Mutating a minibinder against the ribosomal silencing factor RsfS

The binder covers a surface of bacterial RsfS made of a strand face, several neighbouring loops and a helical stretch, where aromatic and aliphatic side chains lie among acidic ones. Every structure and binding outcome here comes from computation, with no experimental measurement.

Target sequence: MEEIKKVVELLDEKKGEDIKIIDVEGISPITDYMIIASAETQKHARTMAENVKVKMKKDLGVNCEHLDGYDNGEWIIMDYFDFLVHIFLKNTREFYDIENLYRDSKEVAIND

Starting binder, 80 residues: MKKEEKIKLRRKAYKVLDEFYKTEDFDEEDIKYIEDAKTKMLMLLDFYYQDDESYEEFKKKLSSKELKIAEKYVDYVLEQ

This is the structural model for those sequences.
Amino acid sequence: MEEIKKVVELLDEKKGEDIKIIDVEGISPITDYMIIASAETQKHARTMAENVKVKMKKDLGVNCEHLDGYDNGEWIIMDYFDFLVHIFLKNTREFYDIENLYRDSKEVAIND
Amino acid sequence: MKKEEKIKLRRKAYKVLDEFYKTEDFDEEDIKYIEDAKTKMLMLLDFYYQDDESYEEFKKKLSSKELKIAEKYVDYVLEQ
């Protein structure tokens, strides 16, 4: 949870919108959590991704396993093995609607 | 699925993902898609294990070419 909370802070630091955490432990074999955020533009999405990647490494020593879709910028996925970070353009998020495809997932509260 | 089995599957899926382009005769555009959309291929595998409805729904959102490549990835992981 420390790593997930840090990612949320870093997304918010760059004005990521509609940040949501879903718990997929019981339903996904490939990961345990998904952090999902919206960006206004492809450049905004890339800026958010870069902030997460650089500062997760700098502040926590945590490396990203795979970084998909960065050049395109419509759907950037940062793979931290135990969790995925999804940075979508707003329209792309609505189209894929992956949050509803994980039917039995539970939203995790971001608060403390 | 047991936690140890889940972790084994996840590690296998990642290993295959990094080497998948070597398993078939892919053209240059196919290889570019594979490199740019690794997680979409992983997610199709993920929905395969979840239920038929989510699997079919995600497939509908992929182009014909994307789907063809991603399904081959899933099949290859399952055969290993």

The binder's first helix lies along the target's Pro29 to Asp32 loop and reaches Asp79 and Phe81. Its second helix runs from target Asp68 across Trp75 to Tyr102, and its third meets Tyr96 and Leu101. Each step mutates the running best, initially the starting design, and is judged against it.

Step 1. M43W replaces a methionine in the second helix that packs against target Trp75, His86, Ile98 and Tyr102. The mutation is predicted to be severely damaging. Tryptophan reaches additional target residues, Ile30, Met34, Ile77 and Leu84, but binder Arg10 loses its salt bridges to target Asp32 and Asp82. The rigid ring may be too bulky to fit without shifting the binder.

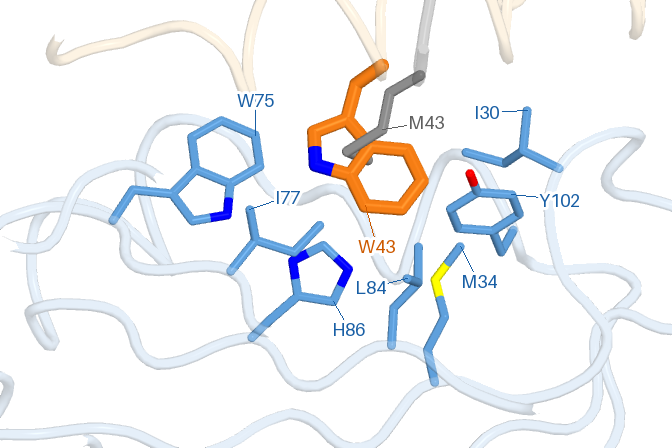
M43W beside target Trp75, His86 and Tyr102, with the old side chain gray, the new one orange and target residues blue. Only one of the repeated predictions is pictured each time, with dashes for its possible hydrogen bonds; the text goes by what most predictions agree on, which may be fewer bonds.

Step 2. M43L puts a branched side chain in place of the same methionine. The predicted effect is damaging. Leucine keeps target Trp75 and His86 but no longer reaches Ile98 or Tyr102. Taken with step 1, this suggests that the hollow suits a long, slender, flexible side chain.

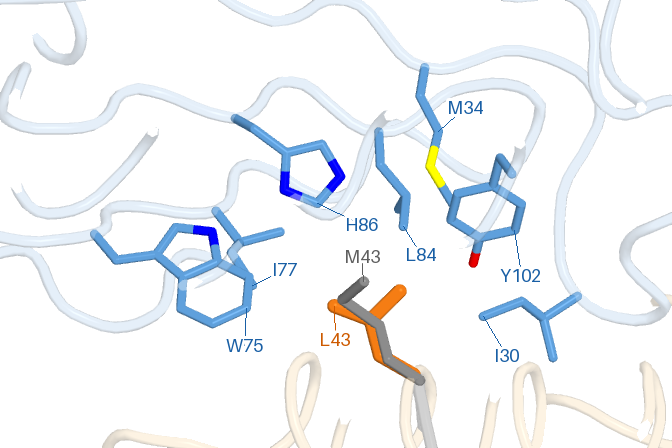
M43L among target Trp75, Ile77, His86 and Tyr102.

Step 3. R10Y removes a first-helix arginine that forms salt bridges with target Asp32 and Asp82, hydrogen bonds to the backbone of Pro29 and Ile30, and rests against Ile30, Thr31 and Phe81. This is predicted to be damaging. Tyrosine still packs on Ile30 and Phe81 and finds a hydrogen bond to Asp79, but this acidic patch probably prefers a positive charge.

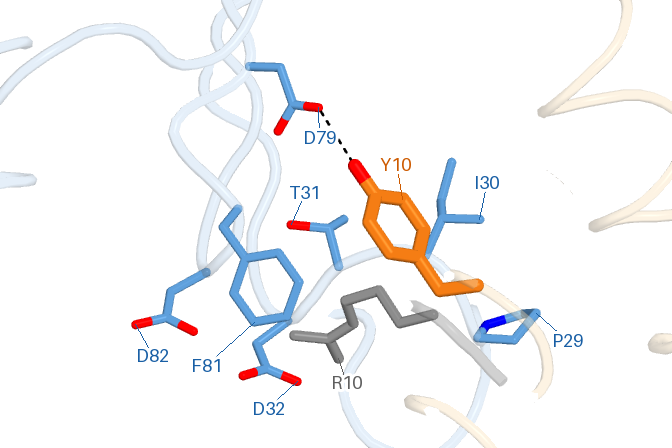
R10Y with target Ile30, Asp32, Asp79, Phe81 and Asp82.

Step 4. D46A trims a second-helix aspartate that hydrogen bonds to target Ser28 and Tyr102 and touches Ile30. The change is predicted to be tolerated, with essentially no difference, and the running best stays as it is. Alanine keeps only the Ile30 contact. The lost hydrogen bonds may do little more than repay the cost of taking a carboxylate out of water.

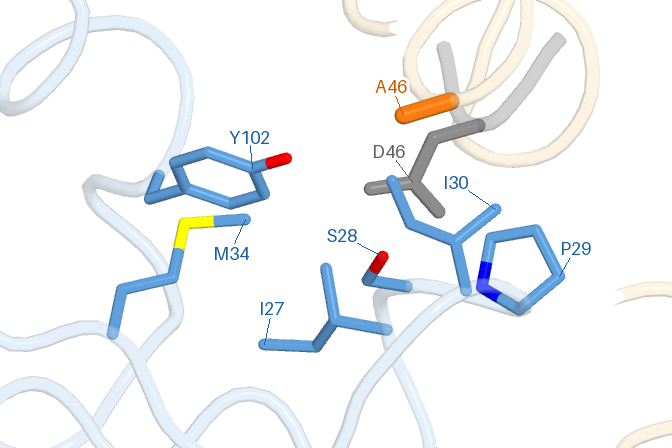
D46A near target Ser28, Ile30 and Tyr102.

Step 5. Y49V alters a second-helix tyrosine that lies against target Pro29. The prediction is that this is damaging. Valine makes no lasting contact with the target. Aromatic rings stack well on proline, and valine is likely too short to substitute, besides being less at home in a helix.

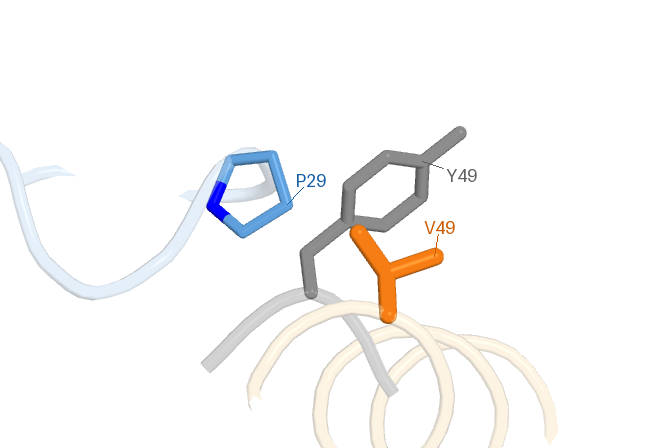
Y49V opposite target Pro29.

Step 6. T39P changes a second-helix threonine that hydrogen bonds to target Asp68 through both backbone and side chain, and packs on Ile77. The mutation is predicted to be advantageous, and the design becomes the running best. Proline gives up those bonds and sits against target Gly69, Trp75 and Ile77, while binder Asp36, Met43 and Phe47 gain contacts with target Asn72, Met34 and Ile98, respectively. A compact nonpolar ring seems to fit this spot and may help the helix settle.

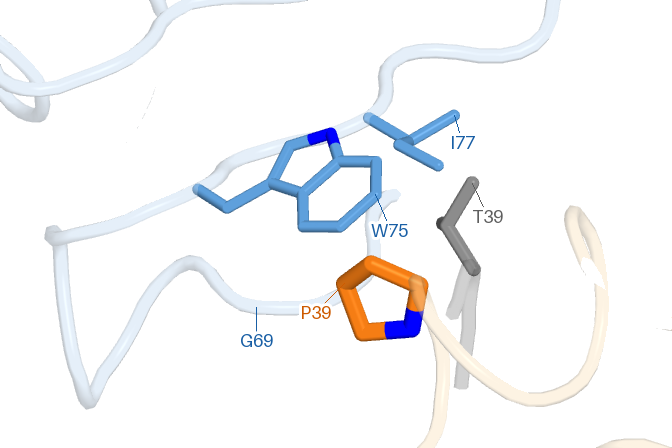
T39P against target Gly69, Trp75 and Ile77, with the old binder laid onto the new pose.

Step 7. E66D shortens a glutamate in the binder's fourth helix that only grazes target Tyr96. It is predicted to be damaging. Aspartate grazes Tyr96 just as lightly, so the contacts offer no clear explanation. Its weaker helix propensity is one possible cause.

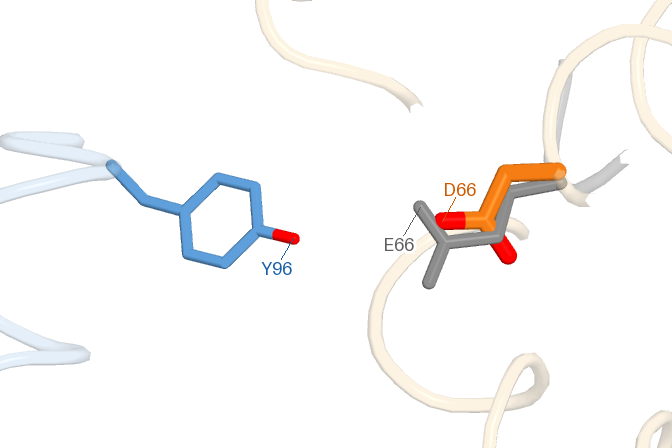
E66D near target Tyr96.

Step 8. A13L enlarges a first-helix alanine that has no persistent target contact. The larger residue is predicted to be damaging. Leucine only brushes target Ile30, although binder Lys6 and Leu9 gain packing on that residue. These gains do not account for the result; crowding within the binder might.

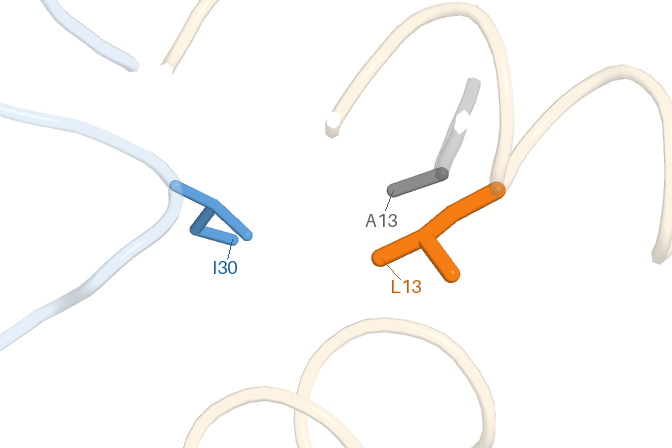
A13L near target Ile30.

Step 9. L17K/P39F changes a first-helix leucine at the fringe of target Asp68, together with the proline resting on Gly69, Trp75 and Ile77. The pair is predicted to be severely damaging. Lys17 remains marginal to Asp68, while Phe39 trades Gly69 and Trp75 for Asp68 and Leu84, keeping Ile77. The large ring may fit poorly, but this step cannot separate the two mutations.

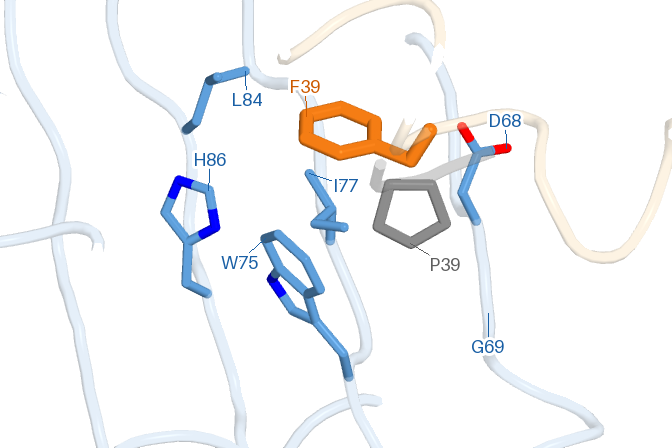
P39F with target Asp68, Gly69, Trp75, Ile77 and Leu84.

Step 10. K38N replaces a second-helix lysine that lies against target Asp68. Severe damage is predicted. Asparagine still touches Asp68, but it is shorter and neutral. Although the lysine shows no salt bridge, its positive charge plausibly helps the binder approach this carboxylate.

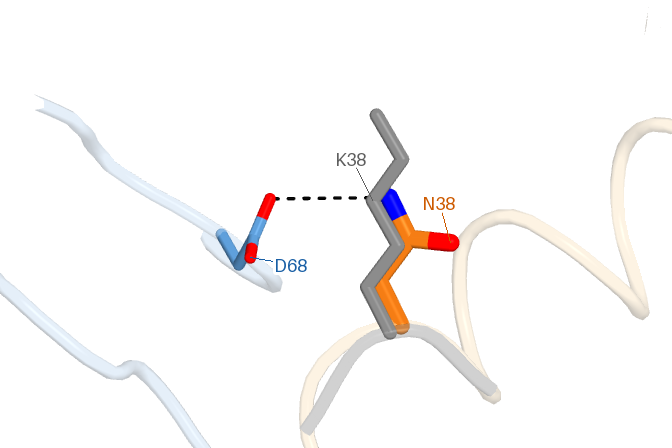
K38N beside target Asp68.

Step 11. R10M returns to the arginine, which in the running best pairs with target Asp79, hydrogen bonds to the Ile30 backbone, and packs on Ile30 and Phe81. The mutation is predicted to be damaging. Methionine preserves the packing and loses both polar interactions. As with tyrosine, covering the nonpolar surface appears insufficient without the charge.

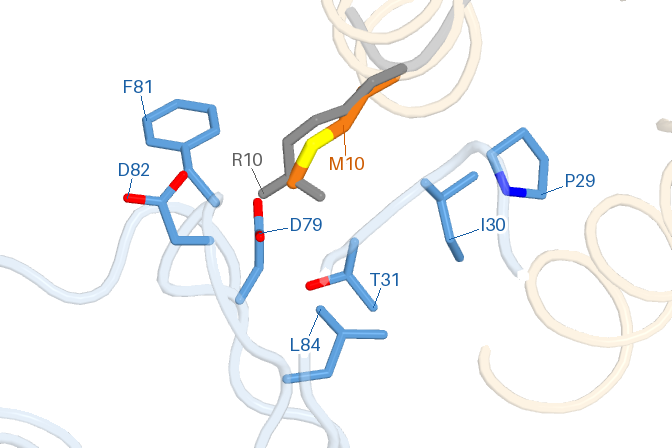
R10M with target Ile30, Asp79 and Phe81.

Step 12. R10K/D46V changes that same arginine and the aspartate bonded to target Ser28 and Tyr102. Together they are predicted to be advantageous, and both join T39P in the running best. Lys10 keeps the Asp79 salt bridge and hydrogen bonds to the backbone of both Ile30 and Phe81. Val46 packs on Ile30, and binder Gln50 picks up a hydrogen bond to Tyr102. Retaining the cation while placing a small hydrophobe against Ile30 makes chemical sense, though neither mutation can be credited alone.

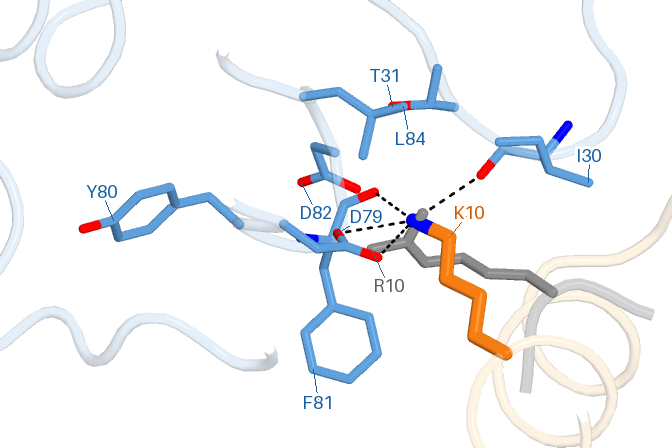
R10K with target Ile30, Asp79 and Phe81.

Step 13. Y14H/L17A alters two first-helix residues: a tyrosine that packs on target His66 and Asp79 and hydrogen bonds to the latter, and a leucine that skims His66 and Asp68. The combination is predicted to be damaging. His14 hydrogen bonds to both His66 and Asp79, while Ala17 falls out of contact. Lost nonpolar bulk at either position may outweigh the extra bond.

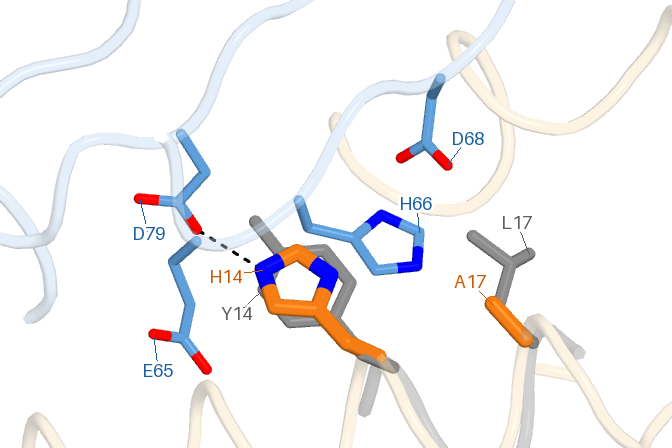
Y14H/L17A near target Glu65, His66, Asp68 and Asp79.

Step 14. Q50M replaces a second-helix glutamine that packs on target Ile27 and Tyr102 and hydrogen bonds to Tyr102 and the Leu101 backbone. Here the prediction is a damaging effect. Methionine extends the packing to Val24 and Ser28 but forms neither hydrogen bond. The amide probably satisfies polar groups at this edge in a way that extra packing cannot replace.

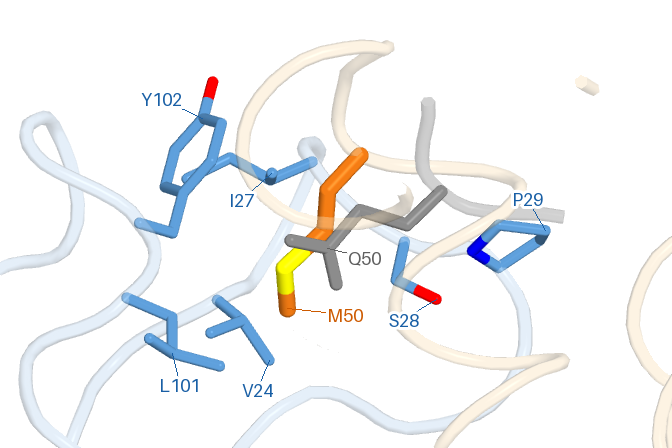
Q50M among target Val24, Ile27, Ser28, Leu101 and Tyr102.

Step 15. K32E reverses the charge of a lysine in the binder's second helix that has no stable contact with the target. This is predicted to be advantageous and is carried into the running best. Glutamate also stays clear of the target, while nearby binder Asp36 gains a hydrogen bond to target Asn72. Any benefit is presumably indirect, perhaps through a steadier helix, and the contacts do not settle the cause.

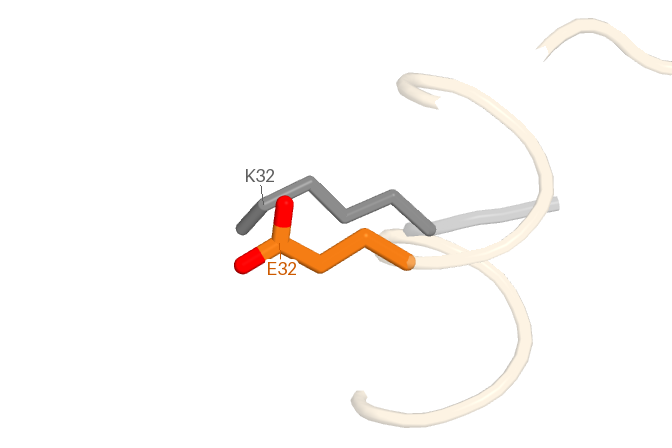
K32E, with no target residue close enough to be drawn.

Step 16. K40E reverses another second-helix lysine, which packs on target Trp75 and Tyr96 and hydrogen bonds to Tyr96. The reversal is predicted to be damaging. Glutamate keeps these contacts, although binder Asp36 loses its packing on target Asn72. Charge is a likely reason, since a cation suits aromatic faces and a generally acidic surface better than a carboxylate does.

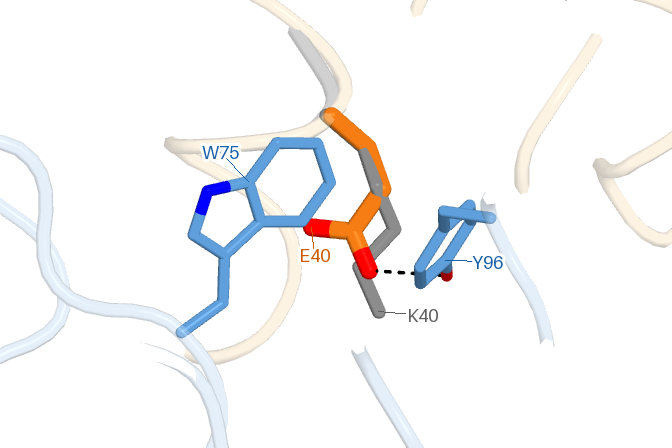
K40E against target Trp75 and Tyr96.

Step 17. K38E/E53G changes the lysine beside target Asp68 and a third-helix glutamate that forms a salt bridge with target Arg103. The predicted result is severely damaging. Glu38 brings a negative charge close to Asp68, and Gly53 loses the salt bridge and may loosen its helix. Either could contribute, although step 10 already suggests that Lys38 is hard to replace.

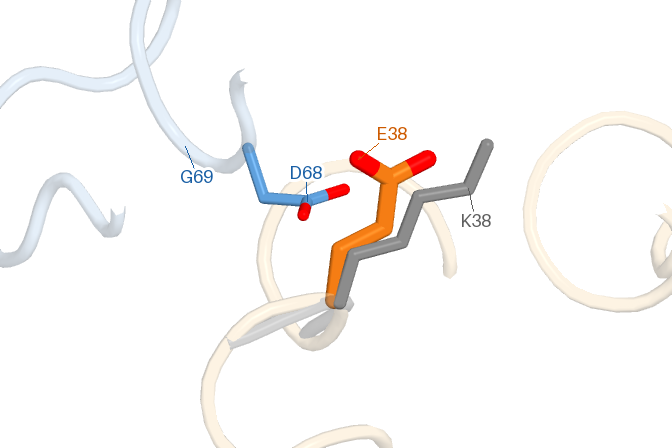
K38E beside target Asp68 and Gly69.

Step 18. M1L/L9F changes the N-terminal methionine, which rests on target Pro29, and a first-helix leucine in faint contact with Ile30. The two together are predicted to be damaging. Leu1 stays on Pro29 and Phe9 packs on Pro29 and Ile30, but binder Lys6 loses its packing on target Ile30 and Phe81. The ring may displace its neighbour, though its effect is not isolated.

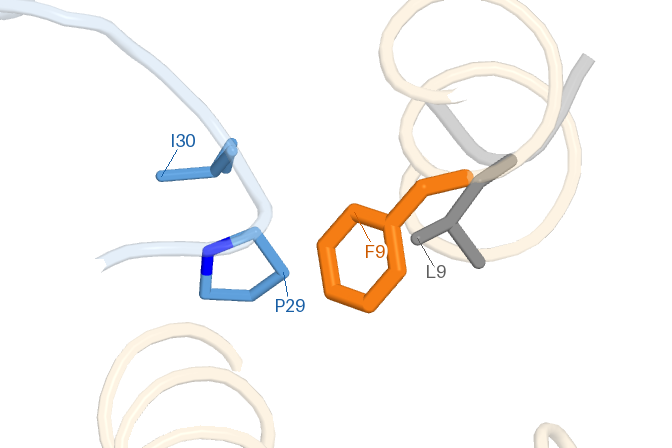
L9F against target Pro29 and Ile30.

Step 19. P39F, this time alone, replaces the proline seated on target Gly69, Trp75 and Ile77. It is predicted to be severely damaging. Phenylalanine touches Gly69 and Trp75 and restores a backbone hydrogen bond to Asp68, but loses Ile77, which both threonine and proline contact. The site seems too tight for so large a ring, and this mutation could by itself explain step 9.

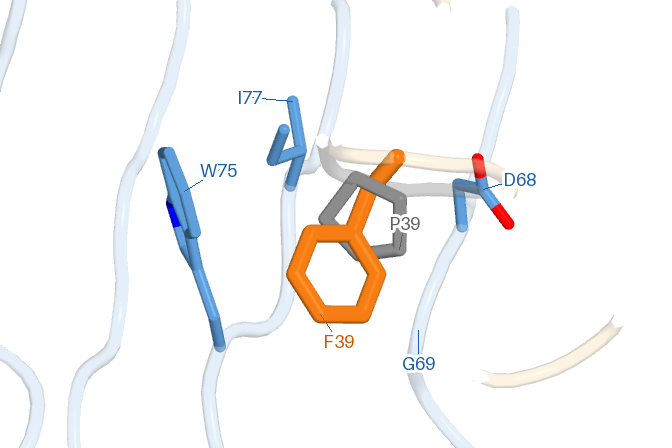
P39F with target Asp68, Gly69, Trp75 and Ile77.

The overall best is the design from step 15, carrying R10K/K32E/T39P/D46V. It is predicted to be far better than the start, and its interface is modelled with confidence.

Final binder: MKKEEKIKLKRKAYKVLDEFYKTEDFDEEDIEYIEDAKPKMLMLLVFYYQDDESYEEFKKKLSSKELKIAEKYVDYVLEQ

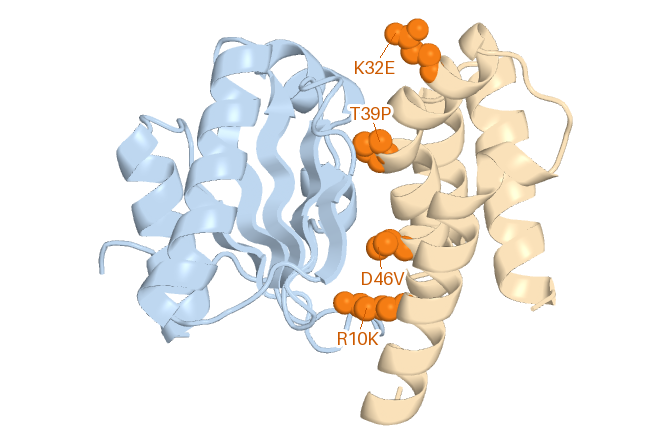
The final complex, with the target pale blue, the binder pale orange and side chains that differ from the start as orange spheres.

On the target's nonpolar centre, around Trp75, Ile77 and His86, the predictions favor careful fit over size: a compact proline at binder position 39 and a flexible methionine at 43, with large aromatics avoided at both. Binder Phe47 and Phe58 extend this packing to target Leu101, although neither is tested. Target Pro29 suits the aromatic ring of binder Tyr49, and a small nonpolar residue at 46 is enough against target Ile30.

Around that centre, the predictions favor positive side chains at binder position 10, facing target Asp79, at 38, beside Asp68, and at 40, against Trp75 and Tyr96. They also favor a glutamine at 50 that hydrogen bonds to target Leu101 and Tyr102, and keeping binder Tyr14 and Leu17, which are tested only together in the Y14H/L17A pair and, for Leu17, alongside P39F. Away from the interface, glutamate is preferred at binder positions 32 and 66, for uncertain reasons. The changes to avoid, by these predictions, are removing or reversing the contacting positive charges, enlarging Ala13, and trading well-placed polar bonds at positions 10 and 50 for packing alone.